A glycine, with its backbone open to hydrogen bonding, lay on one strand of the Veg protein from Fretibacterium, beside a patch of leucine, isoleucine and tyrosine side chains. This was the site engaged by the starting design, an antibody Fv.

Target: MPRTLTSIKNEINSYKGRLVRCRTSKGRNRTEEREGILLDVYPKLFTVYDESISSTVSFSYAEILTREVELEVLS

Starting Fv: VH: QVQLVETGGGLVQPGGSLRLSCEASEITISKNIMTWVRQAPGKGLEWVSLIVSDTYSDLSDSLKGRFTVSRDNSKNTMNLEMNSLRAGDTAVYYCARLTFRRHFYFDVWGQGTTVTVSS VL: AIQLTQSPSSLSASVGDRVTITCQATHDISYALNWYQQKPGKAPKLLIYDASNLQTGVPSRFSGSGFGTTFTFTISSLQPEDIATYFCHQGVTYSGIFGPGTKVEIK

Computed backbone of the complex, before any changes:
Amino acid sequence: MPRTLTSIKNEINSYKGRLVRCRTSKGRNRTEEREGILLDVYPKLFTVYDESISSTVSFSYAEILTREVELEVLS
Amino acid sequence: QVQLVETGGGLVQPGGSLRLSCEASEITISKNIMTWVRQAPGKGLEWVSLIVSDTYSDLSDSLKGRFTVSRDNSKNTMNLEMNSLRAGDTAVYYCARLTFRRHFYFDVWGQGTTVTVSS
Amino acid sequence: AIQLTQSPSSLSASVGDRVTITCQATHDISYALNWYQQKPGKAPKLLIYDASNLQTGVPSRFSGSGFGTTFTFTISSLQPEDIATYFCHQGVTYSGIFGPGTKVEIK
């Protein structure tokens, strides 16, 4: 099924309070991985709490749609 | 040895208020995910609330509007403010640390503090 | 929402007996199932996390297994100090629920 920003947001909302892994494409075939707890779901972005830095990181649904960020549910 | 100690329990009338505190030793509250879990007499365990960071906390839906969770990083404490108390809030209240390897679990528990709501 | 049931609700066994407790989840929770011991008048204590991992300092007579919706907890040789209520708990979200508990007594 084709994905939309709305369908991505709805899927992300169903993961509130779960552990997730986010892989971010950094160019030059490099990726950066971040694990954390999916906390807030806002109109255009969601937040992930990264315990290793005691801080939150934001990701947009547009970044998911373009595959600049890939999200995997761990828990 | 990591320890969690709850205080502030007692006897209170319906509609009253109490403030519970959880003091930690050998761990820093602000670097951990801290949780309140309660147990009514003769009953099972019920998740109440947690605080993840200075900007994120959560409460059981049935308790929103009556309870507030917070922390005081200078005192290394987590607090639970309970208002509009009802008989159904009678329980032992535990603080616990939430952690994970692949999934969530509570690896450290306090001894609990008893709240009794009766007229 | 995920619900947990435990069976039996209570049991009585002799010292040295093998004791098995089952926890059932209404939804597939992978390995996200933990076991806690609560002795009379005491706080809960973590025994098993992520279905089968023994917490540090927990005696090896305790074990857990399972995946998906059915999980078991076993005491290989029941000891007098194992009199307690045992709770399962789902760790899918940070607000996961607990099972209703299984009370274990010595005959």

All structures were computed, and every change in binding reflects how a structure prediction model judged the variant's interface, with nothing measured. Binder residues are labelled VH or VL and numbered sequentially along each chain; unlabelled residues belong to the target.

In the starting model, VL Tyr94 of CDR-L3 formed a main-chain hydrogen bond with that glycine, Gly17, and rested against it and Ile37. VL Val92 and VL Thr93 lay along Arg18. From CDR-H3, VH Phe104 covered Arg18, Leu19 and Ile37, VH Phe100 met Leu19, and VH His103 reached Ser75. CDR-H2 set VH Val52, VH Ser53 and VH Tyr56 against the surface formed by Leu39, Asp40 and Tyr49. This design was the first reference, and each variant was built on and compared with the reference of the moment.

VH Tyr56→Phe/Phe106→Met was predicted to be deleterious. The new phenylalanine lay against Leu39 and Asp40 just as the tyrosine had, and VH position 106 in CDR-H3 had no persistent contact with the target before or after. The contacts therefore did not explain the loss, which could have come from the missing hydroxyl or from altered support beneath CDR-H3.

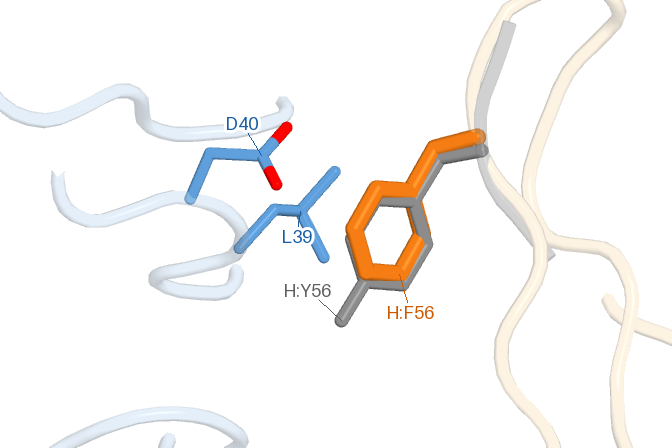
VH Tyr56→Phe is shown beside Leu39 and Asp40, with the old side chain in gray, the new one in orange and target residues in blue. These views use one predicted model apiece and draw its polar contacts as dashes; the discussion ignores those that don't recur across predictions.

With VH Phe100→Arg/Phe104→Arg, predicted binding was sharply reduced, and the model could no longer place the Fv with confidence. The two rings had shared Leu19, and VH Phe104 had also covered Ile37 and Arg18. Arginines would bring charge onto a largely nonpolar patch that already had a positive neighbor, a likely reason for the collapse.

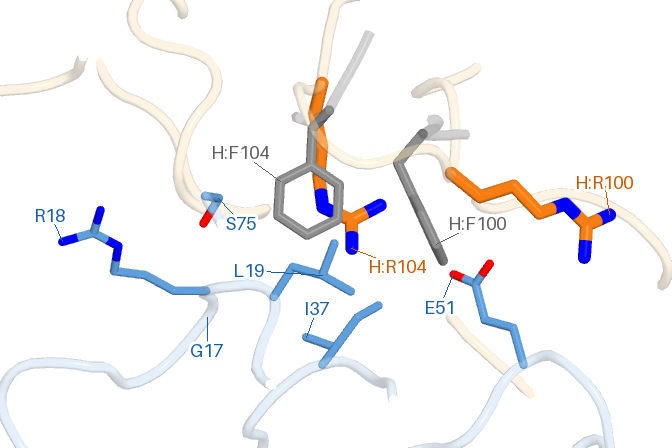
VH Phe100→Arg/Phe104→Arg is shown with Gly17, Arg18, Leu19, Ile37, Glu51 and Ser75.

VH Phe104→Arg alone was also predicted to be strongly deleterious, again leaving no reliable docking. This substitution was thus sufficient to undo the modelled interface, presumably because a guanidinium group is costly to bury against Leu19 and Ile37 and is repelled by Arg18. Whether VH position 100 could tolerate arginine remained open.

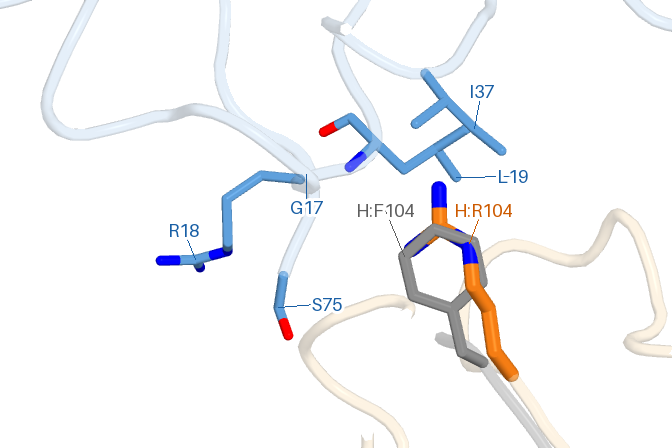
VH Phe104→Arg is shown among Gly17, Arg18, Leu19, Ile37 and Ser75.

Combining VH Ile33→Phe/VL Val92→Thr greatly reduced predicted binding, and the complex became uncertain. VH Ile33 in CDR-H1 had only grazed Ile37 and Glu51, while VL Val92 had leaned on Arg18 and hydrogen-bonded to Ser75 through its backbone. A phenyl ring may have been too large for the first position, or threonine, similar to valine in shape, too polar for the second. The two effects could not be separated.

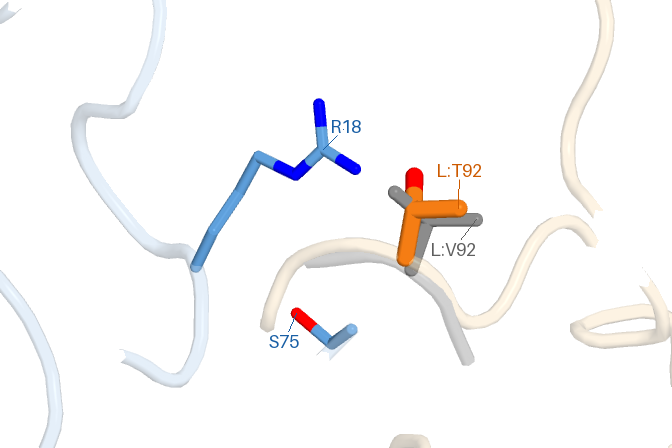
VL Val92→Thr is shown next to Arg18 and Ser75.

Predicted binding was reduced for VH Arg102→Thr/VL Tyr94→Asp, which docked in a different way. VH Arg102 had skimmed Leu19, Leu74 and Ser75, whereas the threonine hydrogen-bonded to Lys26 and Glu63, outside the original site. The aspartate made no lasting contact, so both the main-chain bond to Gly17 and the ring's cover of Ile37 were gone. Losing that anchor could have released the Fv, though either substitution may have contributed, and the new hydrogen bonds did not make up for it.

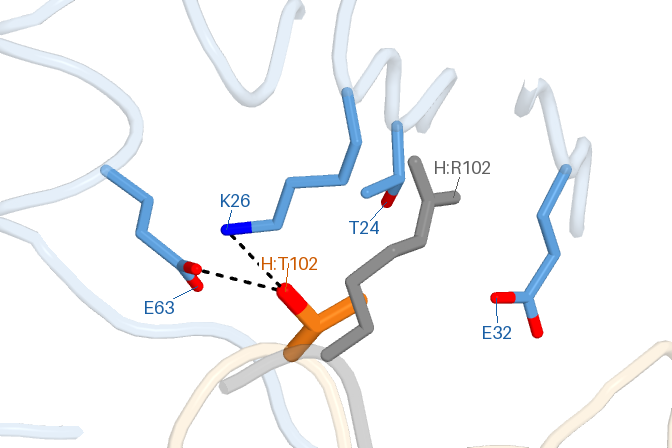
VH Arg102→Thr is shown with Thr24, Lys26, Glu32 and Glu63, the reference binder being superposed on the variant's pose.

The single substitution VH Arg102→Phe was predicted to be highly deleterious and gave no dependable model of the complex. The arginine's slight contacts offered little explanation for so large an effect. With two leucines nearby, a hydrophobic ring might have seemed suitable, but this peripheral position may need a flexible, charged side chain that can stay in solvent.

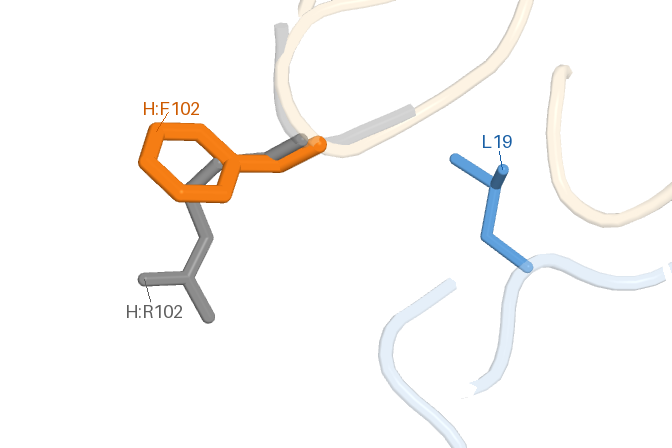
VH Arg102→Phe is shown near Leu19.

For VH Thr55→Asp/Arg102→Lys, predicted binding was improved, and this variant became the reference. VH position 55 in CDR-H2 stayed clear of the target, and the lysine brushed Leu19, Leu74 and Ser75 much as the arginine had. Lysine preserved the length and charge that threonine and phenylalanine lacked, which may be why it was accepted. No new contact accounted for the gain, however, and neither substitution could be credited alone.

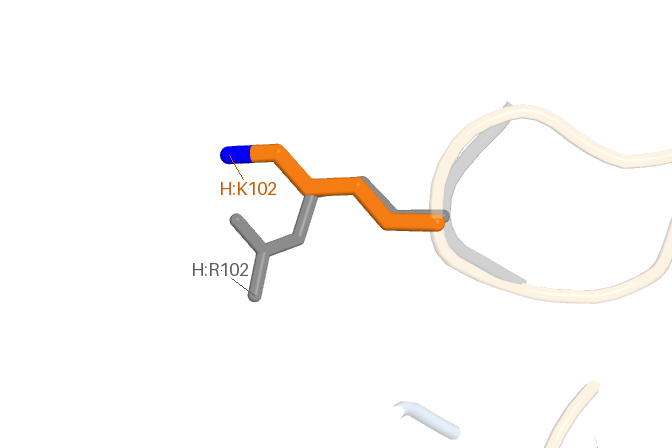
VH Arg102→Lys is shown with no target residue close enough to be drawn.

VH Arg101→Lys/VL Thr93→Ser was predicted to be beneficial and was carried forward into the reference. Both residues actually touched less of the target: the lysine gave up the arginine's faint contact with Leu19, and the serine kept Gly17 but let go of Arg18. Meanwhile VH Phe100 gained a contact with Glu51. Trimming side chains at the rim may have let the loops settle more closely, although the share due to each substitution was unknown.

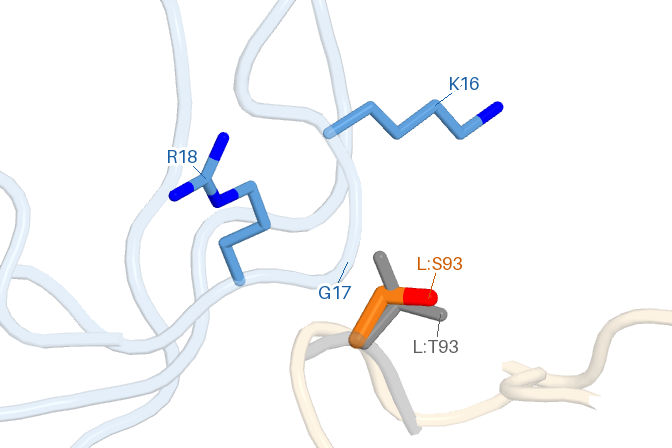
VL Thr93→Ser is shown alongside Lys16, Gly17 and Arg18.

A large reduction in predicted binding followed VL Gly91→Pro/Tyr94→Asp, for which no trustworthy pose emerged. VL Gly91 had been in only marginal contact with Ser75, but proline restricts the backbone and could have reshaped CDR-L3. Aspartate again removed the ring that had rested on Gly17 and Ile37. Both variants carrying it lost the original pose, suggesting a need for that ring, though each also carried another substitution.

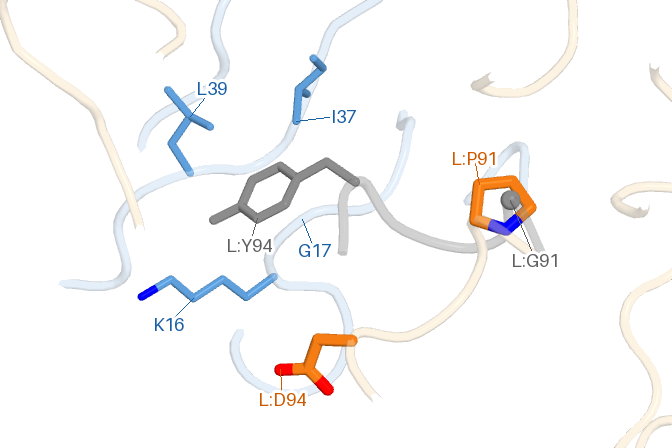
VL Gly91→Pro/Tyr94→Asp, superposed on the reference pose, is shown with Lys16, Gly17, Ile37 and Leu39.

VH Val52→Ile/Tyr56→Phe left predicted binding essentially unchanged, so the reference was retained. The isoleucine kept the valine's contact with Tyr49 but not with Leu39, and the phenylalanine again lay over Leu39 and Asp40. CDR-H2 apparently tolerated similar nonpolar shapes here. The result hinted that the tyrosine hydroxyl was dispensable and that VH Phe106→Met had caused the earlier loss, but the background and partner substitution differed.

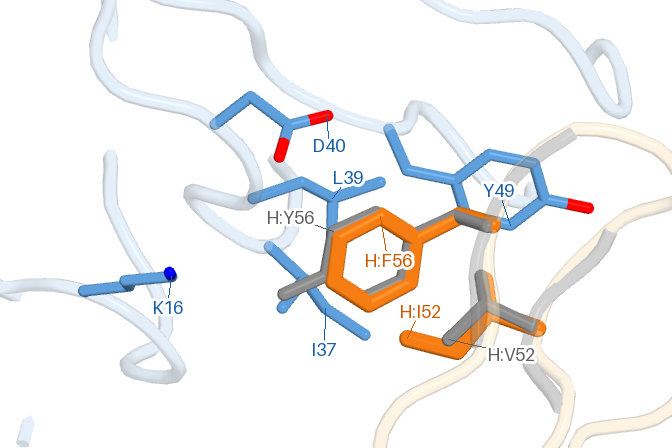
VH Val52→Ile/Tyr56→Phe is shown with Lys16, Ile37, Leu39, Asp40 and Tyr49.

On its own, VL Val92→Tyr was predicted to be deleterious. The tyrosine lay against Arg18 and hydrogen-bonded to it through both side chain and backbone. However, the valine's backbone bond to Ser75 disappeared, as did the contact between neighboring VL Ser93 and Gly17. The larger residue probably shifted CDR-L3, gaining local bonds at the expense of the loop's overall fit.

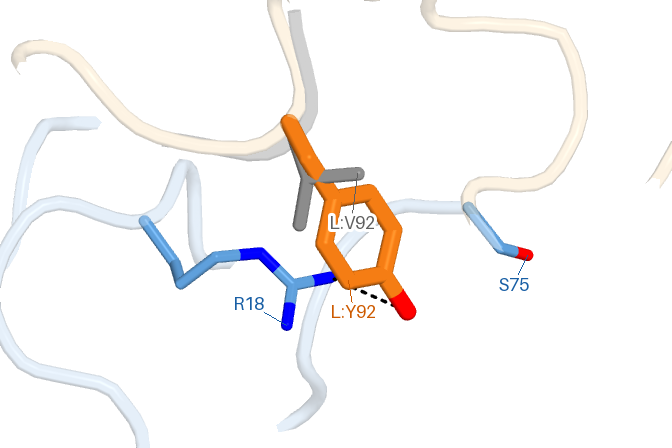
VL Val92→Tyr is shown beside Arg18 and Ser75.

VL Ser93→Asp/Tyr94→Phe reduced predicted binding. The aspartate still touched Gly17, and the phenylalanine preserved the main-chain bond to Gly17 as well as the contacts with it and Ile37. VH Ser53 even moved into firmer contact with Tyr49. An aromatic ring thus seemed enough to hold the pose, but the contacts did not reveal whether the added charge or the missing hydroxyl was responsible for the decline.

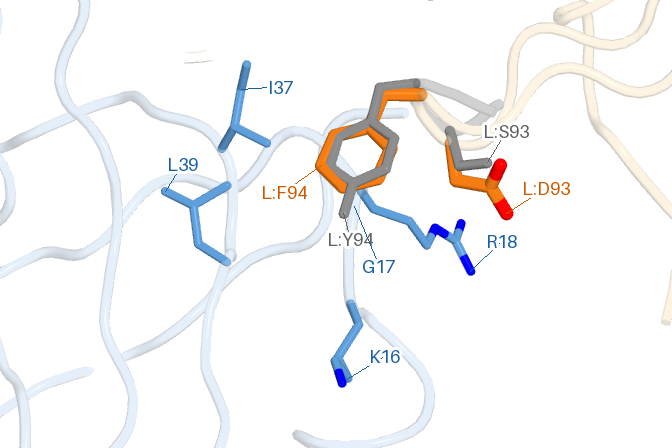
VL Ser93→Asp/Tyr94→Phe is shown with Lys16, Gly17, Arg18, Ile37 and Leu39.

The pair VH Val52→Tyr/Tyr56→Asp was predicted to be severely deleterious, with the Fv no longer convincingly docked. Tyrosine may have overfilled the space that valine occupied between Leu39 and Tyr49. Aspartate would have uncovered Leu39 and placed a negative charge near Asp40. Either could explain the contrast with the conservative pair tolerated at these same positions.

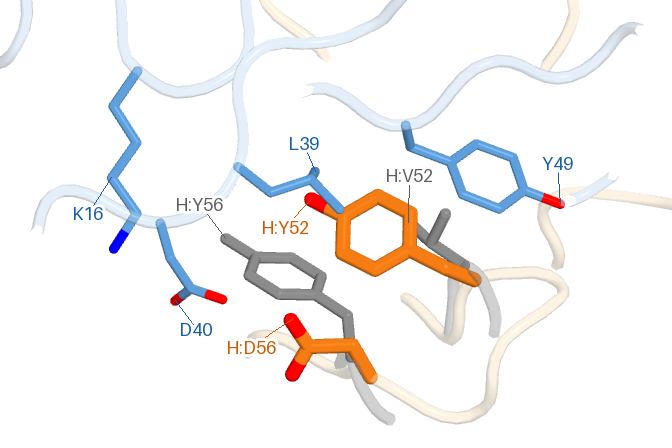
VH Val52→Tyr/Tyr56→Asp, superposed on the reference pose, is shown with Lys16, Leu39, Asp40 and Tyr49.

Predicted binding was reduced by VH Ile33→Ala. The isoleucine had lightly touched Ile37 and Glu51, and the alanine kept only a slight contact with Glu51. Even so marginal a residue evidently mattered, perhaps by filling space or bracing the adjacent loops. Together with the earlier variant containing phenylalanine here, this suggested a preference for a medium-sized aliphatic side chain.

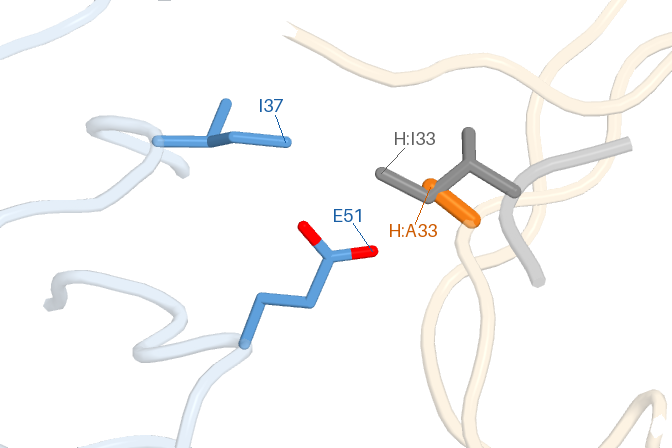
VH Ile33→Ala is shown near Ile37 and Glu51.

VH Ser53→Thr was predicted to be beneficial and became the reference. In the preceding reference the serine had only just reached Tyr49, whereas the threonine sat firmly against it. The extra methyl group probably supplied nonpolar surface for the aromatic ring while the hydroxyl was retained. Because this substitution was made alone, the gain could be assigned to it.

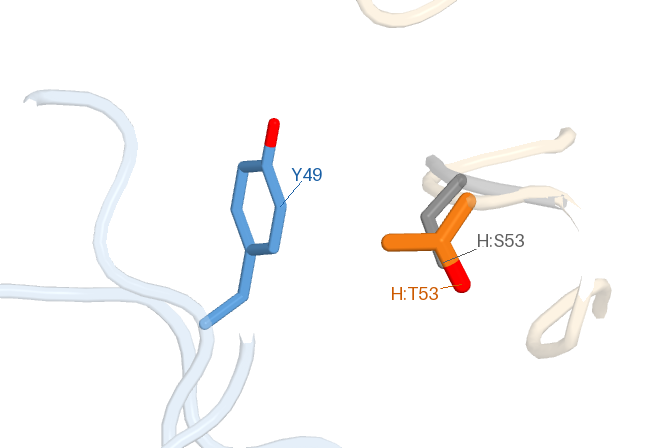
VH Ser53→Thr is shown next to Tyr49.

That variant was the best design of the run, carrying VH Ser53→Thr/Thr55→Asp/Arg101→Lys/Arg102→Lys and VL Thr93→Ser. Its predicted binding was greatly improved over the start, and its interface was modelled with confidence. VH Ile33 now joined VH Val52 and VH Thr53 against Tyr49, and VH Phe100 spanned Leu19, Ile37 and Glu51.

Final Fv: VH: QVQLVETGGGLVQPGGSLRLSCEASEITISKNIMTWVRQAPGKGLEWVSLIVTDDYSDLSDSLKGRFTVSRDNSKNTMNLEMNSLRAGDTAVYYCARLTFKKHFYFDVWGQGTTVTVSS VL: AIQLTQSPSSLSASVGDRVTITCQATHDISYALNWYQQKPGKAPKLLIYDASNLQTGVPSRFSGSGFGTTFTFTISSLQPEDIATYFCHQGVSYSGIFGPGTKVEIK

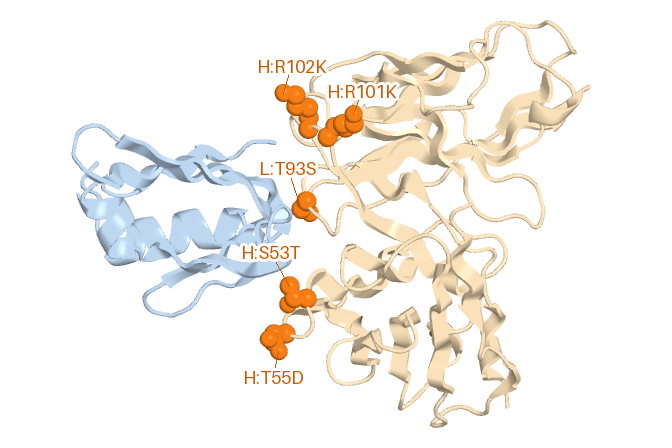
The final complex is shown with the target in pale blue, the binder in pale orange and the side chains that differ from the start as orange spheres.

Overall, the predictions favored a binder that covered this target's nonpolar strand surface with aromatic rings: VH Phe104 and VH Phe100 over Leu19 and Ile37, VH Tyr56 over Leu39 and Asp40, and VL Tyr94 over Ile37 with its backbone bonded to Gly17. Around Tyr49 they favored compact, branched side chains, namely VH Ile33, VH Val52 and VH Thr53, and valine likewise suited VL position 92 beside Arg18. At the rim, the preferred design had lysines at VH positions 101 and 102 and serine at VL position 93, with VH His103 against Ser75. The clearest things to avoid were arginine at VH position 104, phenylalanine at VH position 102, tyrosine at VL position 92 and alanine at VH position 33. Evidence from paired substitutions also argued against aspartate in place of the interface tyrosines, large rings at VH positions 33 and 52, and proline at VL position 91. Predicted gains came from modest changes around an intact aromatic core.